Target sequence, a bacterial protein containing a putative ATP-dependent zinc protease domain: MKQPQQTTLSSATVVGWREWLSLPALGIERIKAKVDTGARTSAIHAFEVEPFQKQNAQWVRFALHPNQDDTETVIWCEAEVIDERNVTDSGGHTEKRFVILTEVKMGPLTWPIEVTLTNRDNMLFRMLLGRTAMTAGHIIVNPSMSFLTDESQGPHNDTQPTNEILDGESE

Starting binder sequence, a 77-residue minibinder: LEELKRELRRVYAKYMFAKAMYELLEDIAENTGDDEIHALALMYSQMYFKLYVMYFAQAQALRAQIAAAEEELRRRQ

Computed backbone of the complex, before any changes:
């Protein structure tokens, strides 16, 4: 008999090294994110990034593909720009990226995070959740687990079909 | 209208201060070799993060109110 549920330490939440998130203010209901302790600031892969002015503030309009193997689904987002930040990648190239502030939802948790918009299209994940977001959300990573906060399927079945035959209670 | 603009200037100053403090404290936490300084910087950075998020939301709300008031004045002419 295995443990029926995970325990949280004090005010911390244990998550897997990858999780499903939503970004409600951006209209993103479900996006797969890597929980990346090697990254300081969270990032999302975006294209067609266009700055514009709204209500005397700088905003950015951008598009993304929320699903990894789906180039047909596009979500268009708008957010106020809070910063333009220089980011240096592992190859030593520095890129200036827009930074936005948005809420992230992971299971029962919702909290604000800073997110950089990146135009690099080789990411295996559309989103990375960085250390500043983990700290703000009181997140602890279990590197051997996936999708611990996904209430729809549970941690054991991230790649297997749902067992529908056990769902047949007779009336 | 001018009252809303004055309030926006006050809120925006608080936002800028809190954001600058957050950024400074995050940089200190990343670069210090002293465990006590790291812990203090991280603790205060989280406090200033919550403050700057709050002031950011207030500034956005005031900008929307100002935009609506300016539109109302233009329609009355």
């Amino acid at each position: 008999m295995k443990q029926p549920q995970q325990t949280t330490l004090s005010s911390a939440t244990v998550v897997g090294w990858r999780e499903w998130l939503s970004l409600p203010a951006l209209g993103i209901e479900r996006i797969k994110a890597k929980v990346d302790t090697g990254a300081r600031t969270s990032a999302i892969h975006a294209f067609e990034v266009e700055p514009f002015q709204k209500q005397n503030a700088q905003w950015v309009r951008f598009a993304l593909h929320p699903n990894q193997d789906d180039t047909e689904t596009v979500i268009w987002c708008e957010a106020e720009v809070i910063d333009e930040r220089n980011v240096t990648d592992s190859g030593g190239h520095t890129e200036k990226r827009f930074v936005i502030l948005t809420e992230v939802k992971m299971g029962p948790l919702t909290w604000p995070i800073e997110v950089t918009l990146t135009n690099r299209d080789n990411m295996l994940f559309r989103m990375l959740l960085g250390r500043t977001a983990m700290t703000a959300g009181h997140i602890i990573v279990n590197p051997s687990m996936s999708f611990l906060t996904d209430e729809s399927q549970g941690p054991h079945n991230d790649t297997q079909p749902t067992n529908e035959i056990l769902d047949g209670e007779s009336e | 209208l001018e009252e809303l603009k004055r309030e926006l200037r006050r809120v925006y100053a608080k936002y800028m201060f809190a954001k600058a403090m957050y950024e400074l404290l995050e940089d200190i936490a990343e670069n210090t070799g002293d465990d006590e300084i790291h812990a203090l910087a991280l603790m205060y950075s989280q406090m200033y993060f919550k403050l700057y998020v709050m002031y950011f939301a207030q500034a956005q709300a005031l900008r929307a109110q100002i935009a609506a008031a300016e539109e109302e004045l233009r329609r009355r002419q």

The site spans strands, a helix and nearby loops of the target. Target I82, L101, P112 and A136 offer nonpolar surface, alongside acidic E80, D83 and E114 and basic R40 and R131. The binder's first helix makes mostly polar and charged contacts, while its second lays F49, V53 and F56 on the nonpolar surface.

All structures and binding effects described here come from computational prediction, and none has been measured in a laboratory. Each design mutates the current lead, the best binder so far, which is initially the starting sequence.

## Design 1: K19E and Y22V

The K19E/Y22V variant's predicted affinity for the target drops sharply. In the lead, binder K19 rests against target I82 and hydrogen-bonds to its backbone, while binder Y22 only grazes target E114 and T132. The variant cannot be placed reliably, so its contacts are unknown. A glutamate side chain cannot donate that hydrogen bond and may be repelled by target D83, though Y22V could also contribute.

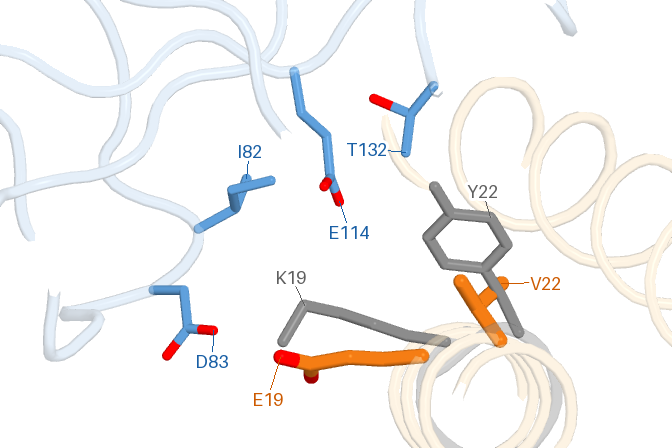
K19E and Y22V laid onto the lead's pose near target I82, D83, E114 and T132, with old side chains gray, new ones orange and target residues blue. Only one of the repeated predictions is pictured each time, with dashes for its possible hydrogen bonds; the text counts only contacts that most of the models share.

## Design 2: A64T and A67L

Versus the current lead, A64T with A67L is predicted to bind about equally well. Both helix 2 alanines brush target Q55. Threonine does the same, while the larger leucine packs against it. Small contact gains elsewhere come with binder R63 leaving target A57, so the changes may cancel. Neither mutation is kept.

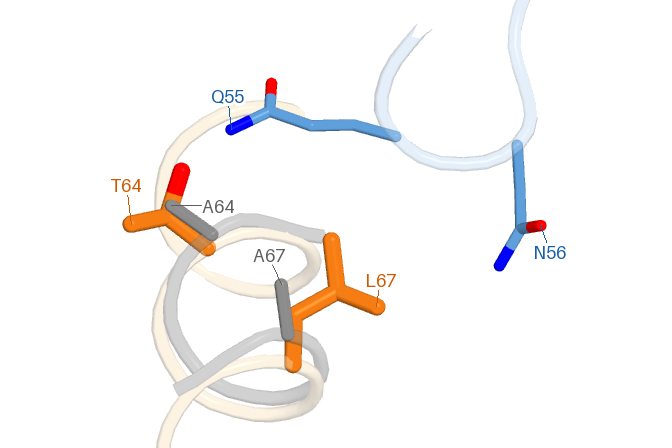
A67L and A64T beside target Q55 and N56.

## Design 3: Y52L and A64Q

The Y52L/A64Q variant is predicted to bind the target far worse. Binder Y52 hydrogen-bonds to target E114, whereas leucine has no hydroxyl and scarcely reaches target L101. Binder Y22 takes up a bond to target E114 without rescuing the design. Position 64 stays marginal, so losing Y52 is the likelier cause.

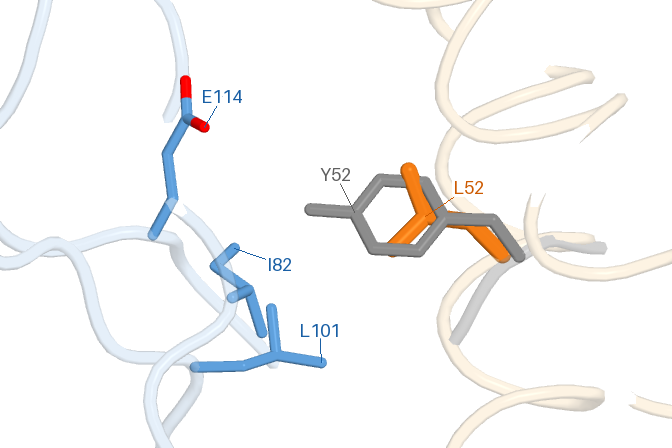
Y52L with target I82, L101 and E114.

## Design 4: F49Y

Computed affinity following F49Y turns out essentially unchanged. Binder F49 lies against target L101, P112 and A136. Tyrosine adds hydrogen bonds to the backbone of target P112 and I113 but gives up L101. The new bonds may merely offset the lost packing and the cost of removing a hydroxyl from water. The lead keeps F49.

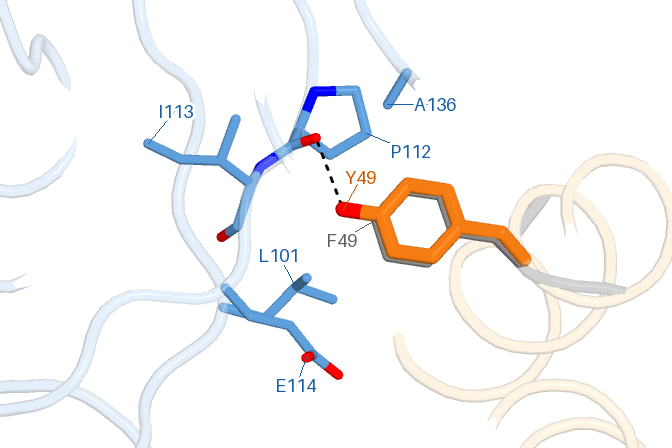
F49Y among target L101, P112, I113, E114 and A136.

## Design 5: E26F and S45A

E26F with S45A is flagged for a predicted affinity gain. On helix 1, E26 hardly meets target R40 and T132, but phenylalanine packs against both and against target T135. A ring can cover threonine methyl groups and the flank of an arginine, which plausibly explains the gain. Binder position 45 makes no lasting contact either way, although its contribution cannot be separated. This design becomes the current lead.

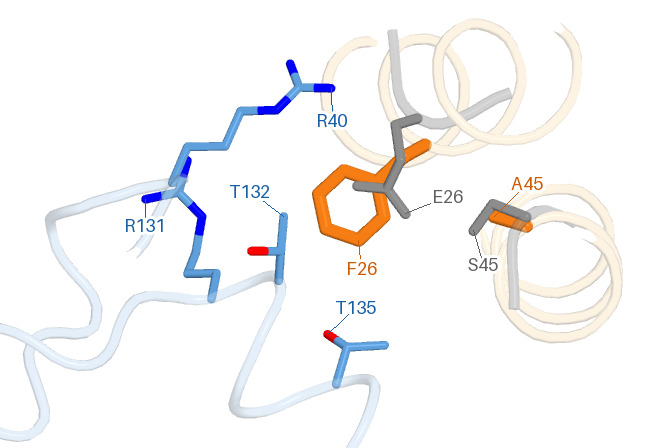
E26F and S45A with target R40, R131, T132 and T135.

## Design 6: K19F and Q46N

The K19F/Q46N variant's modelled affinity falls steeply. In the lead, binder K19 bonds to the backbone of target I82 and forms a salt bridge with target D83. Binder Q46 packs against target T135 and bonds to its backbone. No dependable pose emerges for the variant, but phenylalanine can make neither of the lysine's polar interactions, and asparagine may be too short to replace glutamine.

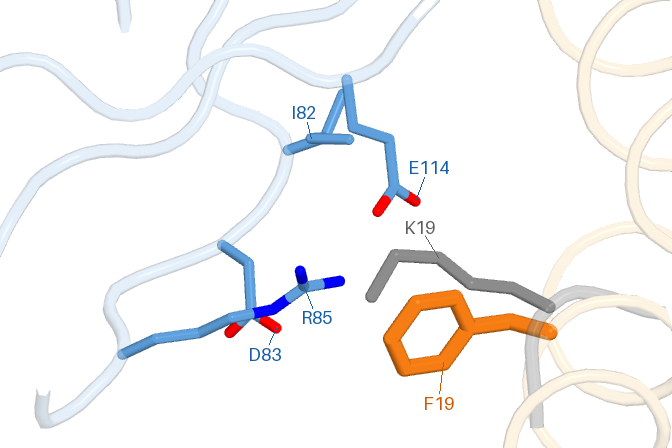
K19F laid onto the lead's pose near target I82, D83, R85 and E114.

## Design 7: E23Y and Q46N

Against the current lead, E23Y with Q46N is expected to bind about as well. Binder E23 pairs with target R85 but sits near the like charges of target D83 and E114. Tyrosine removes that repulsion and hydrogen-bonds to target R85 and E114. Meanwhile, binder N46 loses the bond to target T135, and binder K19 stops packing against target I82. Gains and losses may balance, and neither mutation is kept. Tolerance of Q46N here points toward K19F as the main problem in design 6.

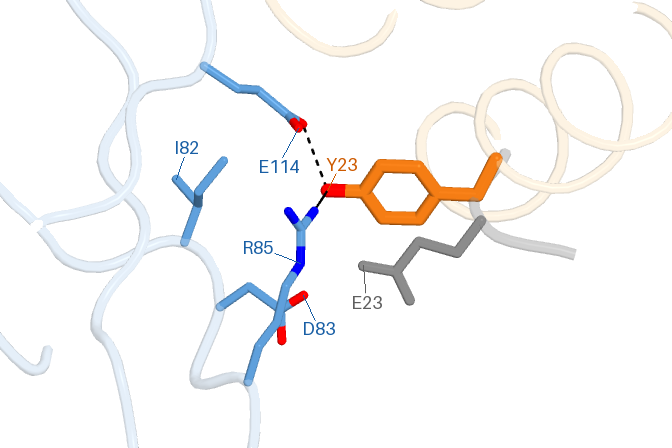
E23Y with target I82, D83, R85 and E114.

## Design 8: D27Y and R63L

The D27Y/R63L variant is predicted to bind much worse. It removes salt bridges from both helices, binder D27 to target R40 and binder R63 to target E80. The binder adopts a different pose, with L63 against target L9 and Y27 lacking a stable partner. These charge pairs may set the binder's orientation, but their separate roles are unresolved.

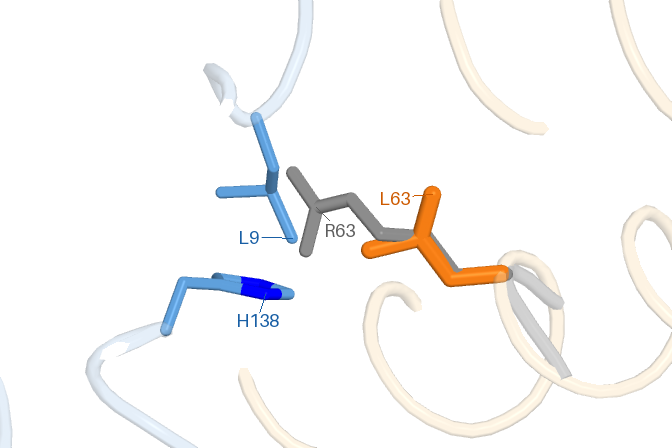
R63L near target L9 and H138, with the old binder laid onto the new pose.

## Design 9: F56H

Modelled affinity after F56H comes out about the same. Histidine packs against target E80, I82 and L101, just as phenylalanine does, suggesting that a more polar ring can fill this helix 2 position. The lead keeps F56.

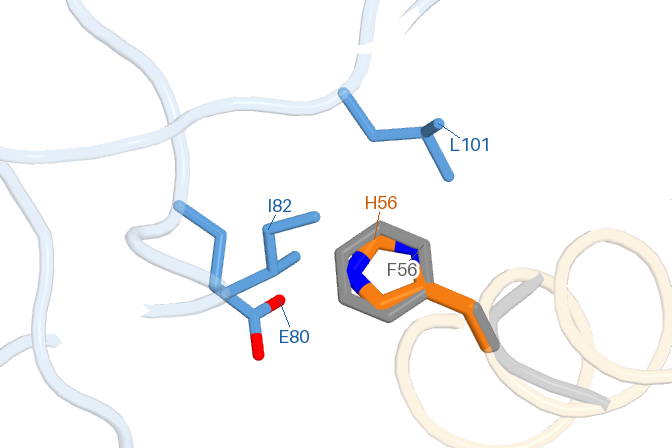
F56H against target E80, I82 and L101.

## Design 10: A18N and A45S

A18N with A45S registers a predicted gain in affinity. Neither position holds a steady target contact before or after, so any effect is probably indirect. Elsewhere, binder E30 gains a salt bridge to target R40, which may help. This design becomes the current lead, restoring the original serine at 45.

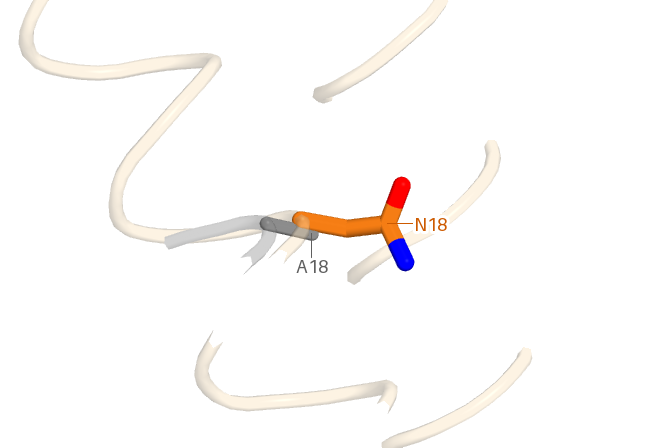
A18N, with no target residue close enough to draw.

## Design 11: E36G

The E36G variant's predicted affinity increases. Position 36, early in helix 2, has no persistent target contact as either residue, so the contacts do not explain the result. This design becomes the current lead.

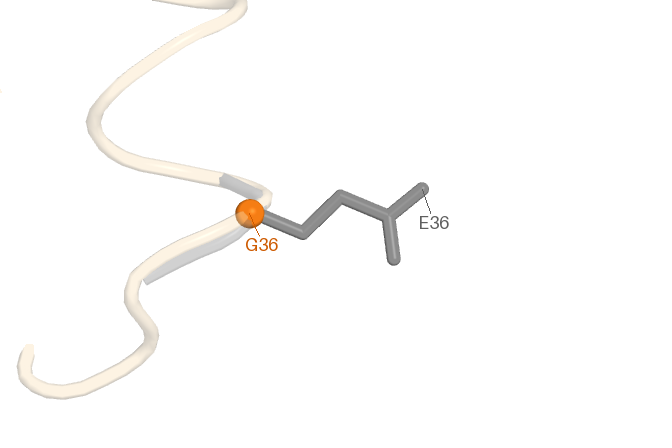
E36G, with no target residue near enough to show.

## Design 12: K19R and A67R

Versus the current lead, K19R with A67R is predicted to bind worse. Binder R19 preserves the contacts with target I82 and pairs with target D83, but also approaches the positive target R85. Binder R67 rests on target Q55 as alanine does in the lead, while binder R63 loses target A57. Repulsion or lost packing could be responsible.

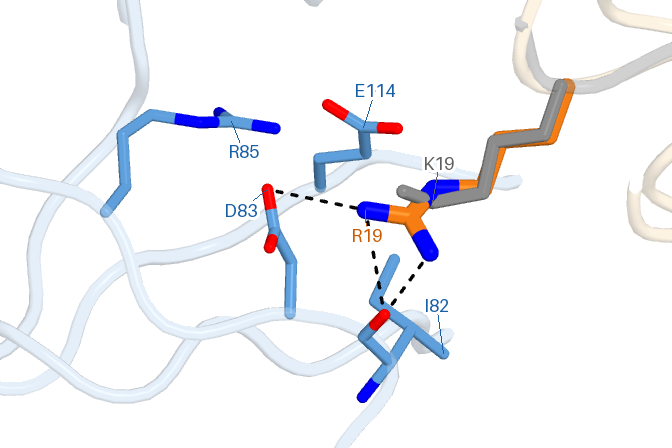
K19R with target I82, D83, R85 and E114.

## Design 13: E30D and V53R

The E30D/V53R variant is expected to bind the target less well. Binder D30 retains the salt bridges to target R40 and R131. Binder R53 still lies on target L101 and P112 and adds a salt bridge to target E103. Placing a large charged residue on nonpolar surface may cost more than that bridge returns, though the shorter acid at 30 could also matter.

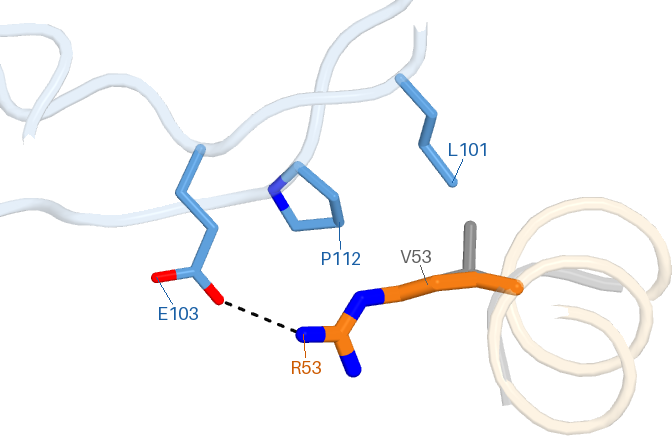
V53R with target L101, E103 and P112.

## Design 14: F26L and Q60H

Computed affinity following F26L and Q60H turns out lower. Binder L26 only skims target R40 and T132 and no longer reaches target T135. Binder H60 keeps glutamine's hydrogen bond to target E80 and adds packing there and on target W59. Losing the ring at 26 is the likelier cause, consistent with design 5.

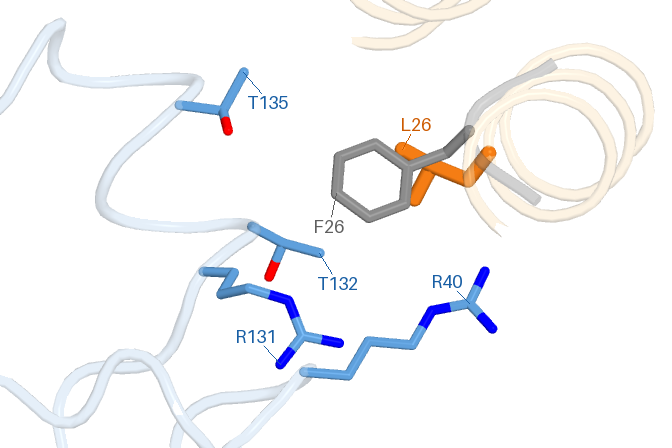
F26L with target R40, R131, T132 and T135.

## Design 15: F56D and A67I

F56D with A67I is flagged for a predicted affinity loss. Binder D56 keeps contact with target L101 but loses target I82 and brings negative charge beside target E80. Binder I67 still meets target Q55. Since histidine is tolerated at 56, aspartate's charge and small size are the probable faults.

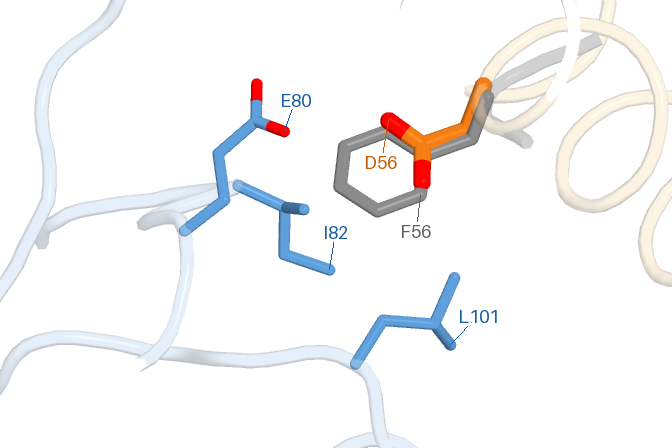
F56D with target E80, I82 and L101.

## What the target wants

The best design overall is design 11, which carries A18N, E26F and E36G. It is predicted to bind far better than the start, with a confidently modelled interface.

Final sequence: LEELKRELRRVYAKYMFNKAMYELLFDIAENTGDDGIHALALMYSQMYFKLYVMYFAQAQALRAQIAAAEEELRRRQ

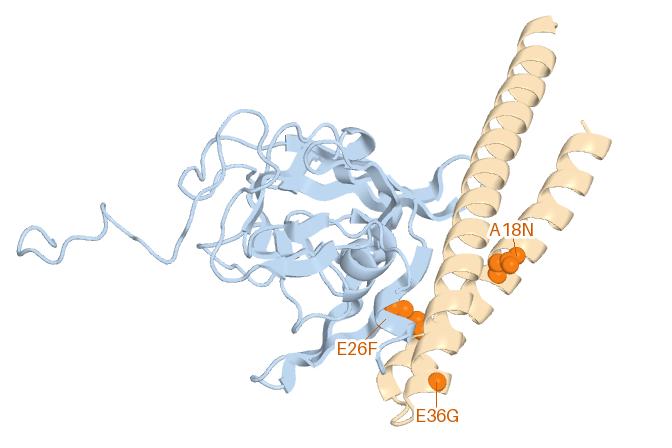
The final complex, with the target pale blue, the binder pale orange and side chains that differ from the start as orange spheres.

On binder helix 1, the predictions favor lysine at 19 to reach the backbone of target I82, an aromatic ring at 26 over target R40, T132 and T135, and acids at 27 and 30 facing the target's R40/R131 patch. Away from the interface, they favor glycine at 36 and possibly asparagine at 18.

On helix 2, they favor rings at 49 and 56 and a compact nonpolar residue at 53 around target L101. Tyrosine at 52 supplies a hydrogen bond to target E114, while a hydrogen-bond donor at 60 and arginine at 63 engage target E80.

The predictions argue against replacing binder K19, trading the rings at 26 or 52 for leucine, putting arginine at 53 or aspartate at 56, and removing the salt bridges at 27 and 63 together. Each of these cautions comes from paired mutations, so blame on any single residue remains an inference.